# Side-chain substitutions in a minibinder against DAL5

The target is DAL5, the allantoate ureidosuccinate permease of the Fusarium fujikuroi species complex, represented here by what may be a single domain.

Target sequence: MSAPPSSDTPWSLNNKTAIVTGGSRGIGQAISIHLARKGLTKLAITYASNIKAAEETLKRCQELGVEQAIAIKADALDPQFGPKTIAEVVKRLDTTVVDILVNNAVLEDEVAEIAVGAERDRDG

Starting minibinder, 84 residues: MKRKERIYELNIKFISGGGVTPVNILIMFDVYDMDKQDLSEEEITKELREIAIDIFKDALEESDEPIRIIVDIKVIYEREREED

Structure prediction before any mutation:
Amino acid sequence: MSAPPSSDTPWSLNNKTAIVTGGSRGIGQAISIHLARKGLTKLAITYASNIKAAEETLKRCQELGVEQAIAIKADALDPQFGPKTIAEVVKRLDTTVVDILVNNAVLEDEVAEIAVGAERDRDG
Amino acid sequence: MKRKERIYELNIKFISGGGVTPVNILIMFDVYDMDKQDLSEEEITKELREIAIDIFKDALEESDEPIRIIVDIKVIYEREREED
């Protein structure tokens, strides 16, 4: 199966970066796959303990055309969960911009403010 | 020239079998990218709601349980950015 092409609609996710917390299974996985179908270029998902499920999600997204997809092990009870996730994304996806944050596994509002503050230069 | 930078918060509730699963989506939205002057705030909100529903629809198509989706959308941050 070929990946869906990037759409010429306003919601093309080409050149966009998304973080999906709790993205290894269930609703988070479904969201990750849907974003990939919309042409998402960079994806980070978080998972608590099941790396195999996380890797399956990444493979499905990569088959749909995601160029860089990473899985970040994260403990939602860790007060550093949000900052650690952002730090991993900046480093491993080589980006300073997060365009979409899906808060499916209890990210604090502080993470949302960090994503806004990181937007200084946008690739057009 | 002034540019508006907005963050839209989509608060989505998945209601299935007596359980509610909340999902929060934050979308950075540059009005210039979305609408080159053609979309009103109501139209942007309607489109975001439809996109939110579409995002979840494929994932829920194989569900054994009936699922309801409630979508609430609001602007949680807006800044006018002047040239550097």

The site combines a strand edge with an adjoining helix. In the starting model, the binder's second strand pairs with the target backbone at Asp99, Leu101 and Asn103, while its second helix lies against target Ile27, Ile31 and His34 and the loop residue Trp11. All structures and binding effects described here are computed, and none has been measured. Each trial modifies the template, meaning the best design so far, and is compared with it.

## 1. I55E/R79A

With I55E/R79A, predicted affinity is lower. In the template, binder Ile55 rests against target Ile31 and His34, whereas Arg79, on the binder's third strand, makes no lasting contact. The variant cannot be placed reliably. Putting a charge against a hydrophobic patch is the likelier cause, although the substitutions are not separated.

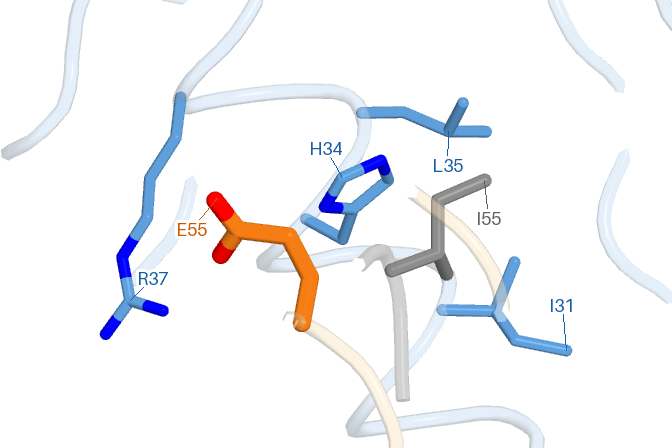
I55E beside target Ile31, His34, Leu35 and Arg37, with the old side chain gray, the new one orange and target residues blue. Each close-up shows one of several predicted models, with close polar atoms joined by dashes; the text counts only contacts that most of the models share.

## 2. V23P/I51L

V23P/I51L underperforms in silico. Binder Val23, on the pairing strand, grazes target Ile27, Ile31 and Val102 to Asn104, while Ile51, on the second helix, contacts target Trp11. No dependable binding mode emerges. Proline lacks an amide hydrogen and restricts the backbone, so it may distort the strand.

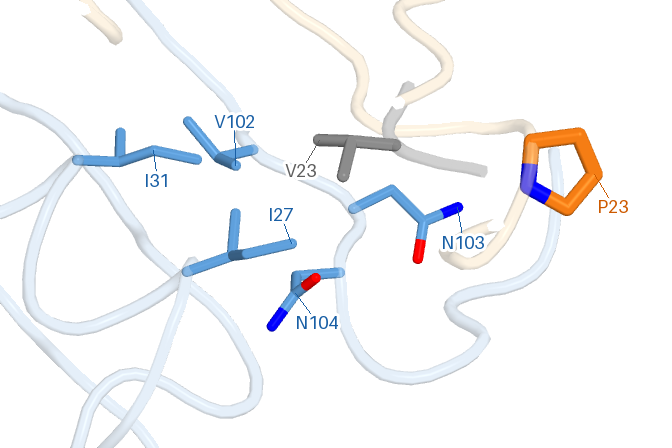
V23P overlaid on the template pose, near target Ile27, Ile31 and Val102 to Asn104.

## 3. I51L/R81H

I51L/R81H leaves predicted binding about the same. Binder Leu51 retains the contact with target Trp11, and position 81 stays clear of the interface. As the pose shifts, binder Ile27 gains target Ile100 and binder Met28 loses target Glu119. The apparent tolerance of leucine points to proline as the liability in trial 2.

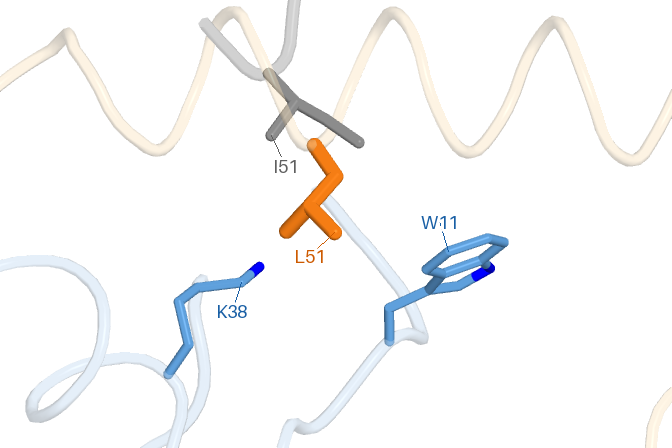
I51L with target Trp11 and Lys38.

## 4. I25Y/M34G

Predicted binding is much weaker for I25Y/M34G. Binder Ile25 sits against target Val102 in the template, and Met34, in the binder's first helix, has no regular partner. The variant's placement is uncertain. Tyrosine may crowd the strand junction, glycine may loosen the helix, or both.

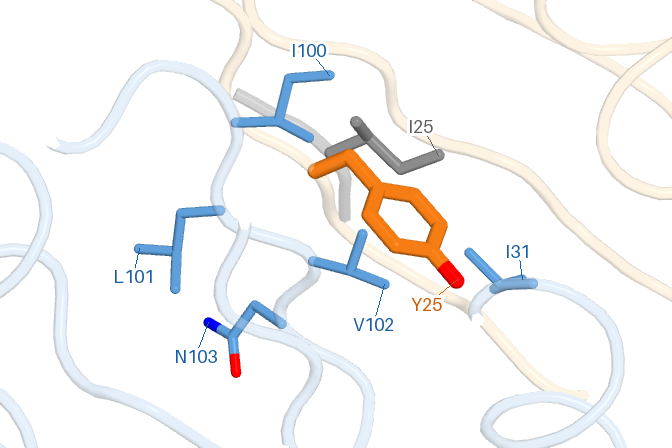
I25Y overlaid on the template pose, among target Ile31 and Ile100 to Asn103.

## 5. I55N

I55N alone is expected to hurt. Binder Ile55 covers target Ile31 and His34, with a backbone hydrogen bond to the latter, but with asparagine the complex is poorly defined. This isolated substitution suggests that the patch favors an aliphatic side chain, which a polar amide cannot replace.

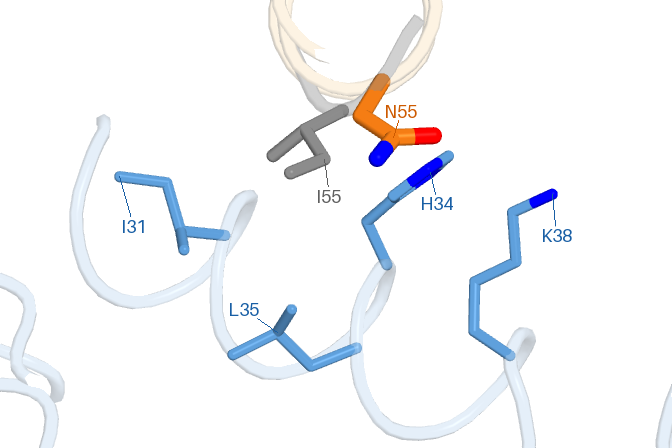
I55N overlaid on the template pose, beside target Ile31, His34, Leu35 and Lys38.

## 6. I7F/I51K/D54Q

The combination I7F/I51K/D54Q has lower predicted affinity. In the template, binder Ile7, on the first strand, meets target Val116, Ile51 meets target Trp11, and the backbone of Asp54 bonds to target His34. The new contacts are unresolved. Binder Lys51 could be repelled by nearby target Lys38, but no substitution can be singled out.

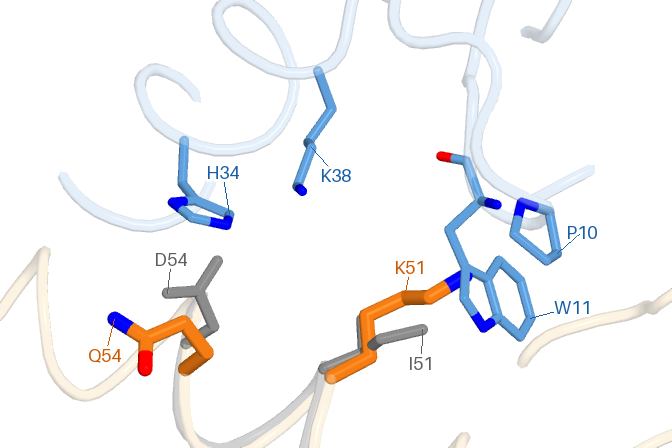
D54Q and I51K overlaid on the template pose, near target Pro10, Trp11, His34 and Lys38.

## 7. F29V/I55E

F29V/I55E gives weaker predicted binding and no trustworthy pose. Binder Phe29, on the pairing strand, originally leans on target Trp11, which the smaller valine may not reach. Glutamate at binder position 55 again removes the aliphatic partner of target Ile31, so the cost of valine itself is unknown.

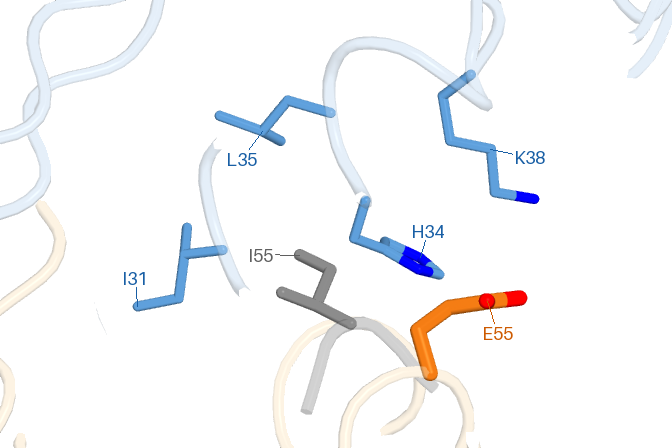
I55E overlaid on the template pose, beside target Ile31, His34, Leu35 and Lys38.

## 8. M34N/D58E

M34N/D58E performs about as well as the template in silico. Binder position 34 remains away from the target. In the shifted pose, Glu58 on the binder's second helix fails to keep the salt bridge that Asp58 makes with target Arg37, suggesting that this ion pair contributes little.

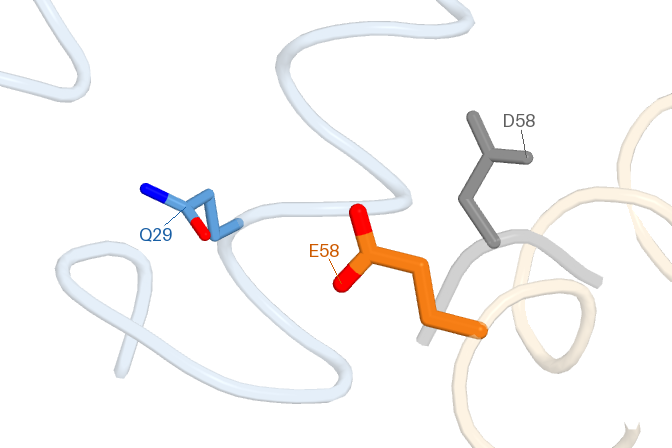
D58E near target Gln29, with the old binder overlaid on the new pose.

## 9. I7F/N24S/I55Y

Predicted affinity is far lower with I7F/N24S/I55Y. The original binder residues contact target Val116 (Ile7), Asn103 (Asn24), and Ile31 and His34 (Ile55). The variant finds no convincing position. Aromatic rings may be too bulky where the isoleucines fit, though the blame cannot be apportioned.

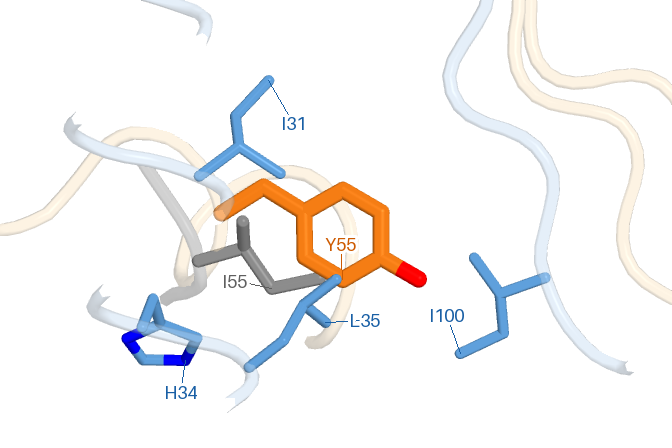
I55Y overlaid on the template pose, beside target Ile31, His34, Leu35 and Ile100.

## 10. F14H/I55H/Y77H

F14H/I55H/Y77H underperforms by a wide margin in silico. In the template, binder Phe14, on the first strand, covers target Ile27, and Ile55 covers target Ile31 and His34. Binder Tyr77 lies outside the interface. The variant's orientation is undetermined, plausibly because polar imidazoles are poor partners for the target helix's isoleucines.

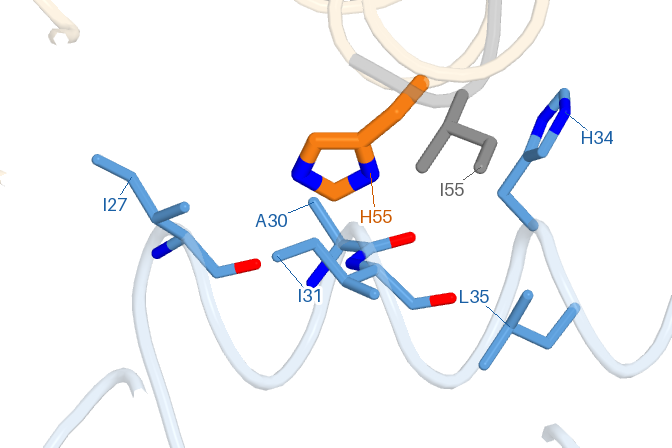
I55H overlaid on the template pose, near target Ile27, Ala30, Ile31, His34 and Leu35.

## 11. N24H

For N24H, predicted binding is weaker. Binder Asn24 forms a main-chain hydrogen bond with target Asn103 and also lies against it, whereas the histidine variant has no well-supported pose. Histidine can make the same backbone bond, so the difficulty probably lies in accommodating its larger ring.

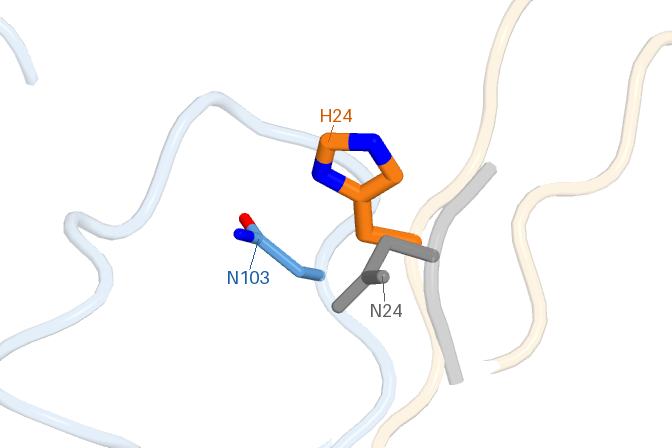
N24H overlaid on the template pose, next to target Asn103.

## 12. I27V/D33G/E47R

I27V/D33G/E47R makes little difference to predicted affinity. Binder Val27 brushes target Asp99 but no longer Ile100, and Gly33 gives up a marginal contact with target Lys16. Binder Arg47 lies on target Trp11 as glutamate does, suggesting that this contact relies on the side chain's hydrocarbon stem. The pose moves, bringing binder Val31 and Tyr32 to target Asp99 and Leu13, respectively, and parting binder Met28 from target Glu119.

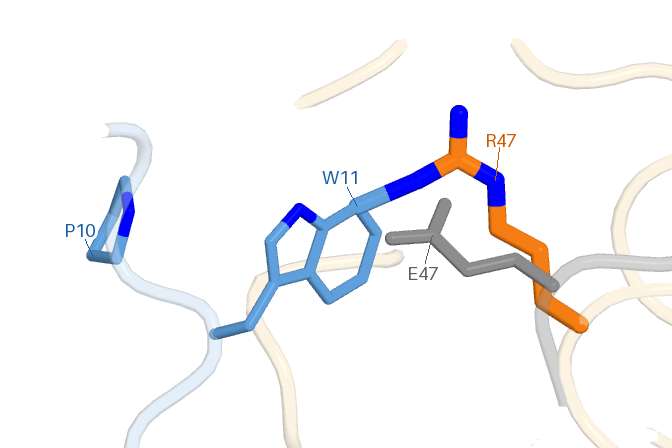
E47R with target Pro10 and Trp11.

## 13. N24S

Predicted binding is essentially unchanged by N24S. Binder Ser24 keeps the backbone bond to target Asn103 but loses the packing against it, and a shift in pose brings binder Ile27 onto target Ile100. The main chain seems to matter most here, and serine is unlikely to explain trial 9 by itself.

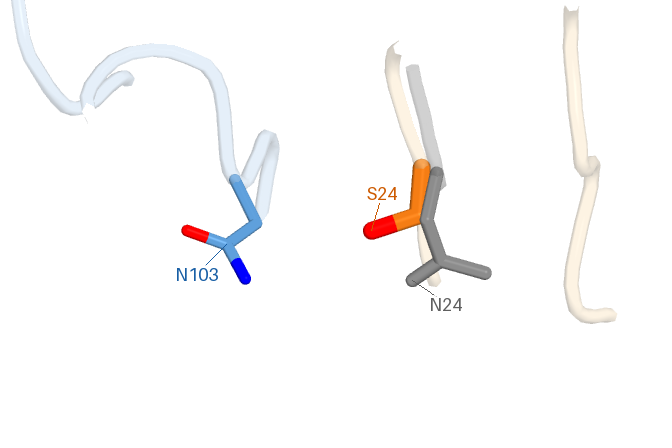
N24S next to target Asn103, with the old binder overlaid on the new pose.

## 14. L26M/L48Y/I55E

L26M/L48Y/I55E is expected to hurt binding. In the template, binder Leu26 pairs with target Leu101 and contacts both it and Ala112, while Leu48, on the second helix, meets target Trp11. The variant's interface cannot be assigned. Because binder Ile55 is also lost from the target helix, little can be inferred about the other substitutions.

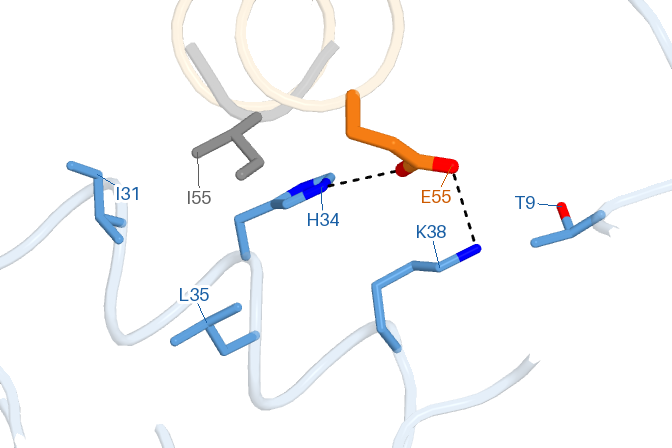
I55E with target Thr9, Ile31, His34, Leu35 and Lys38.

## 15. M28R

M28R outperforms the template in silico. Binder Met28 pairs with the backbone of target Asp99 and touches target Glu119. Arginine keeps that backbone bond, lies along Asp99 and forms a salt bridge with it, while the pose shifts to set binder Ile27 against target Ile100. That last contact also arises in the neutral trials 3 and 13, so charge complementarity is the better explanation. This variant becomes the template.

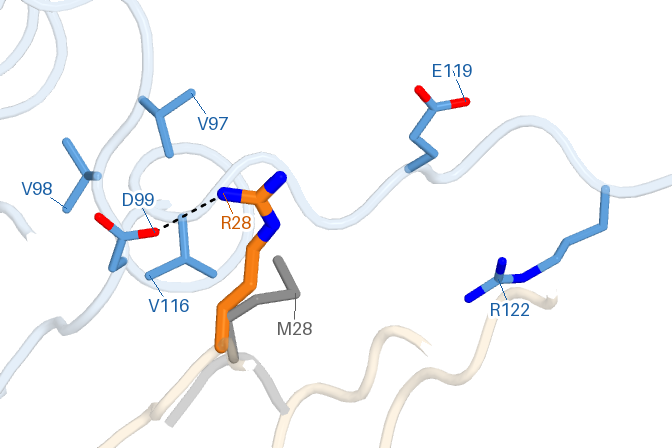
M28R among target Val97, Val98, Asp99, Val116, Glu119 and Arg122.

## 16. L26E/I27T

Predicted affinity is lower after L26E/I27T. In the current template, binder Leu26 nestles among target Leu101, Ala112, Glu113 and Val116, and binder Ile27 contacts target Ile100. No reliable complex is obtained. Both substitutions add polarity to a largely hydrophobic junction, and the new glutamate may also be repelled by target Glu113.

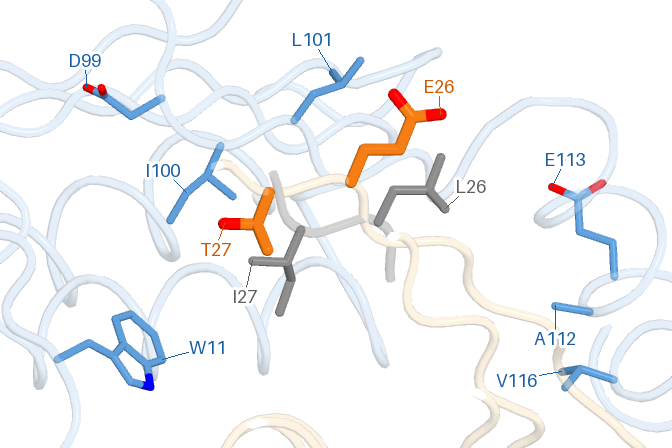
L26E and I27T near target Trp11, Asp99 to Leu101, Ala112, Glu113 and Val116.

## 17. Q37Y/I51T

Q37Y/I51T is expected to help. Gln37, in the binder's first helix, has no consistent partner, but tyrosine lies along target Asp8, Thr9 and Pro10 and hydrogen-bonds to the backbone of Asp8 and Thr9. Binder Thr51 gives up target Trp11 and only skims His34, while binder Leu39 gains contact with Trp11. Tyrosine's reach into the target loop is a plausible source of the gain, though it is not tested alone. Both substitutions enter the template.

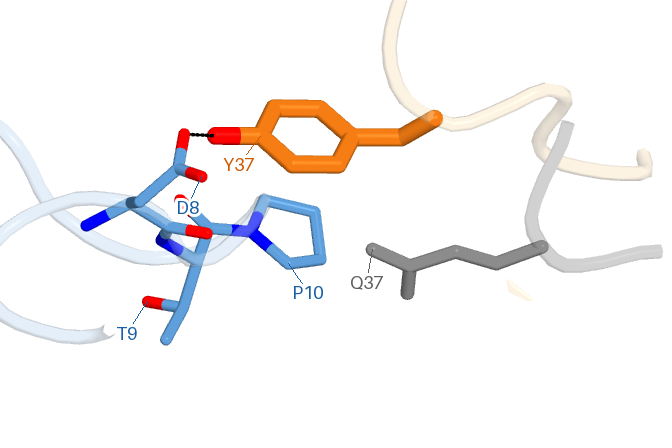
Q37Y with target Asp8, Thr9 and Pro10, with the old binder overlaid on the new pose.

## 18. L39M/E47M/T51E

With L39M/E47M/T51E, predicted binding is much stronger. Binder loop position 39 trades target Pro10 and Trp11 for Ser7. Binder Met47 stays on Trp11 but loses glutamate's salt bridge to target Lys38. Binder Glu51 takes over that bridge, contacts Trp11 and hydrogen-bonds to target His34.

In the shifted pose, binder Ile27 and Tyr37 reach target Trp11 as binder Phe29 leaves it, and Tyr37 releases target Asp8 and bonds to the backbone of target Ser12. Moving the negative charge one helical turn may let it serve both His34 and Lys38 while methionine covers the indole, but individual contributions are unresolved. All three substitutions are retained.

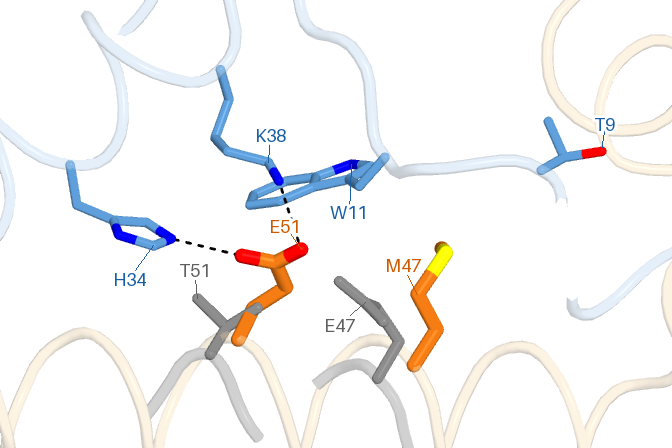
E47M and T51E with target Thr9, Trp11, His34 and Lys38.

## The resulting design and what the target favors

The trial 18 variant is the best overall, with a well-defined modelled interface and far stronger predicted binding than the starting design, from which it differs by M28R/Q37Y/L39M/E47M/I51E.

Final sequence: MKRKERIYELNIKFISGGGVTPVNILIRFDVYDMDKYDMSEEEITKMLREEAIDIFKDALEESDEPIRIIVDIKVIYEREREED

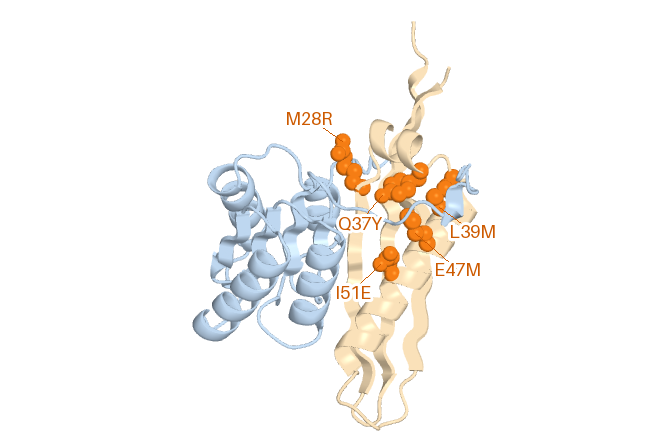
The final complex, with the target pale blue, the binder pale orange and side chains that differ from the start as orange spheres.

The predictions favor a binder whose positions 24, 26 and 28 pair with the target backbone at Asn103, Leu101 and Asp99. Binder position 24 suits a small residue, positions 25 to 27 aliphatic ones, and position 28 an arginine facing target Asp99. Against the target helix, they favor isoleucine at binder position 55, with Phe56 covering target Ile27.

Around target Trp11, the preferred arrangement combines hydrophobic binder residues at 27, 47 and 48, a tyrosine at 37 that reaches the target loop, and a glutamate at 51 facing target His34 and Lys38. The support for positions 37, 47 and 51 comes from combined substitutions. Binder Asp30 and Asp33, paired with target Lys16, and Met39 and Glu43, at target Ser7 and Ser6, complete the modelled rim.

The predictions most consistently disfavor polar, charged or aromatic replacements for binder Ile55, and they also disfavor histidine at 24. Less certainly, they argue against proline at 23, a bulky ring at 25, polar residues at 26 and 27, and lysine at 51.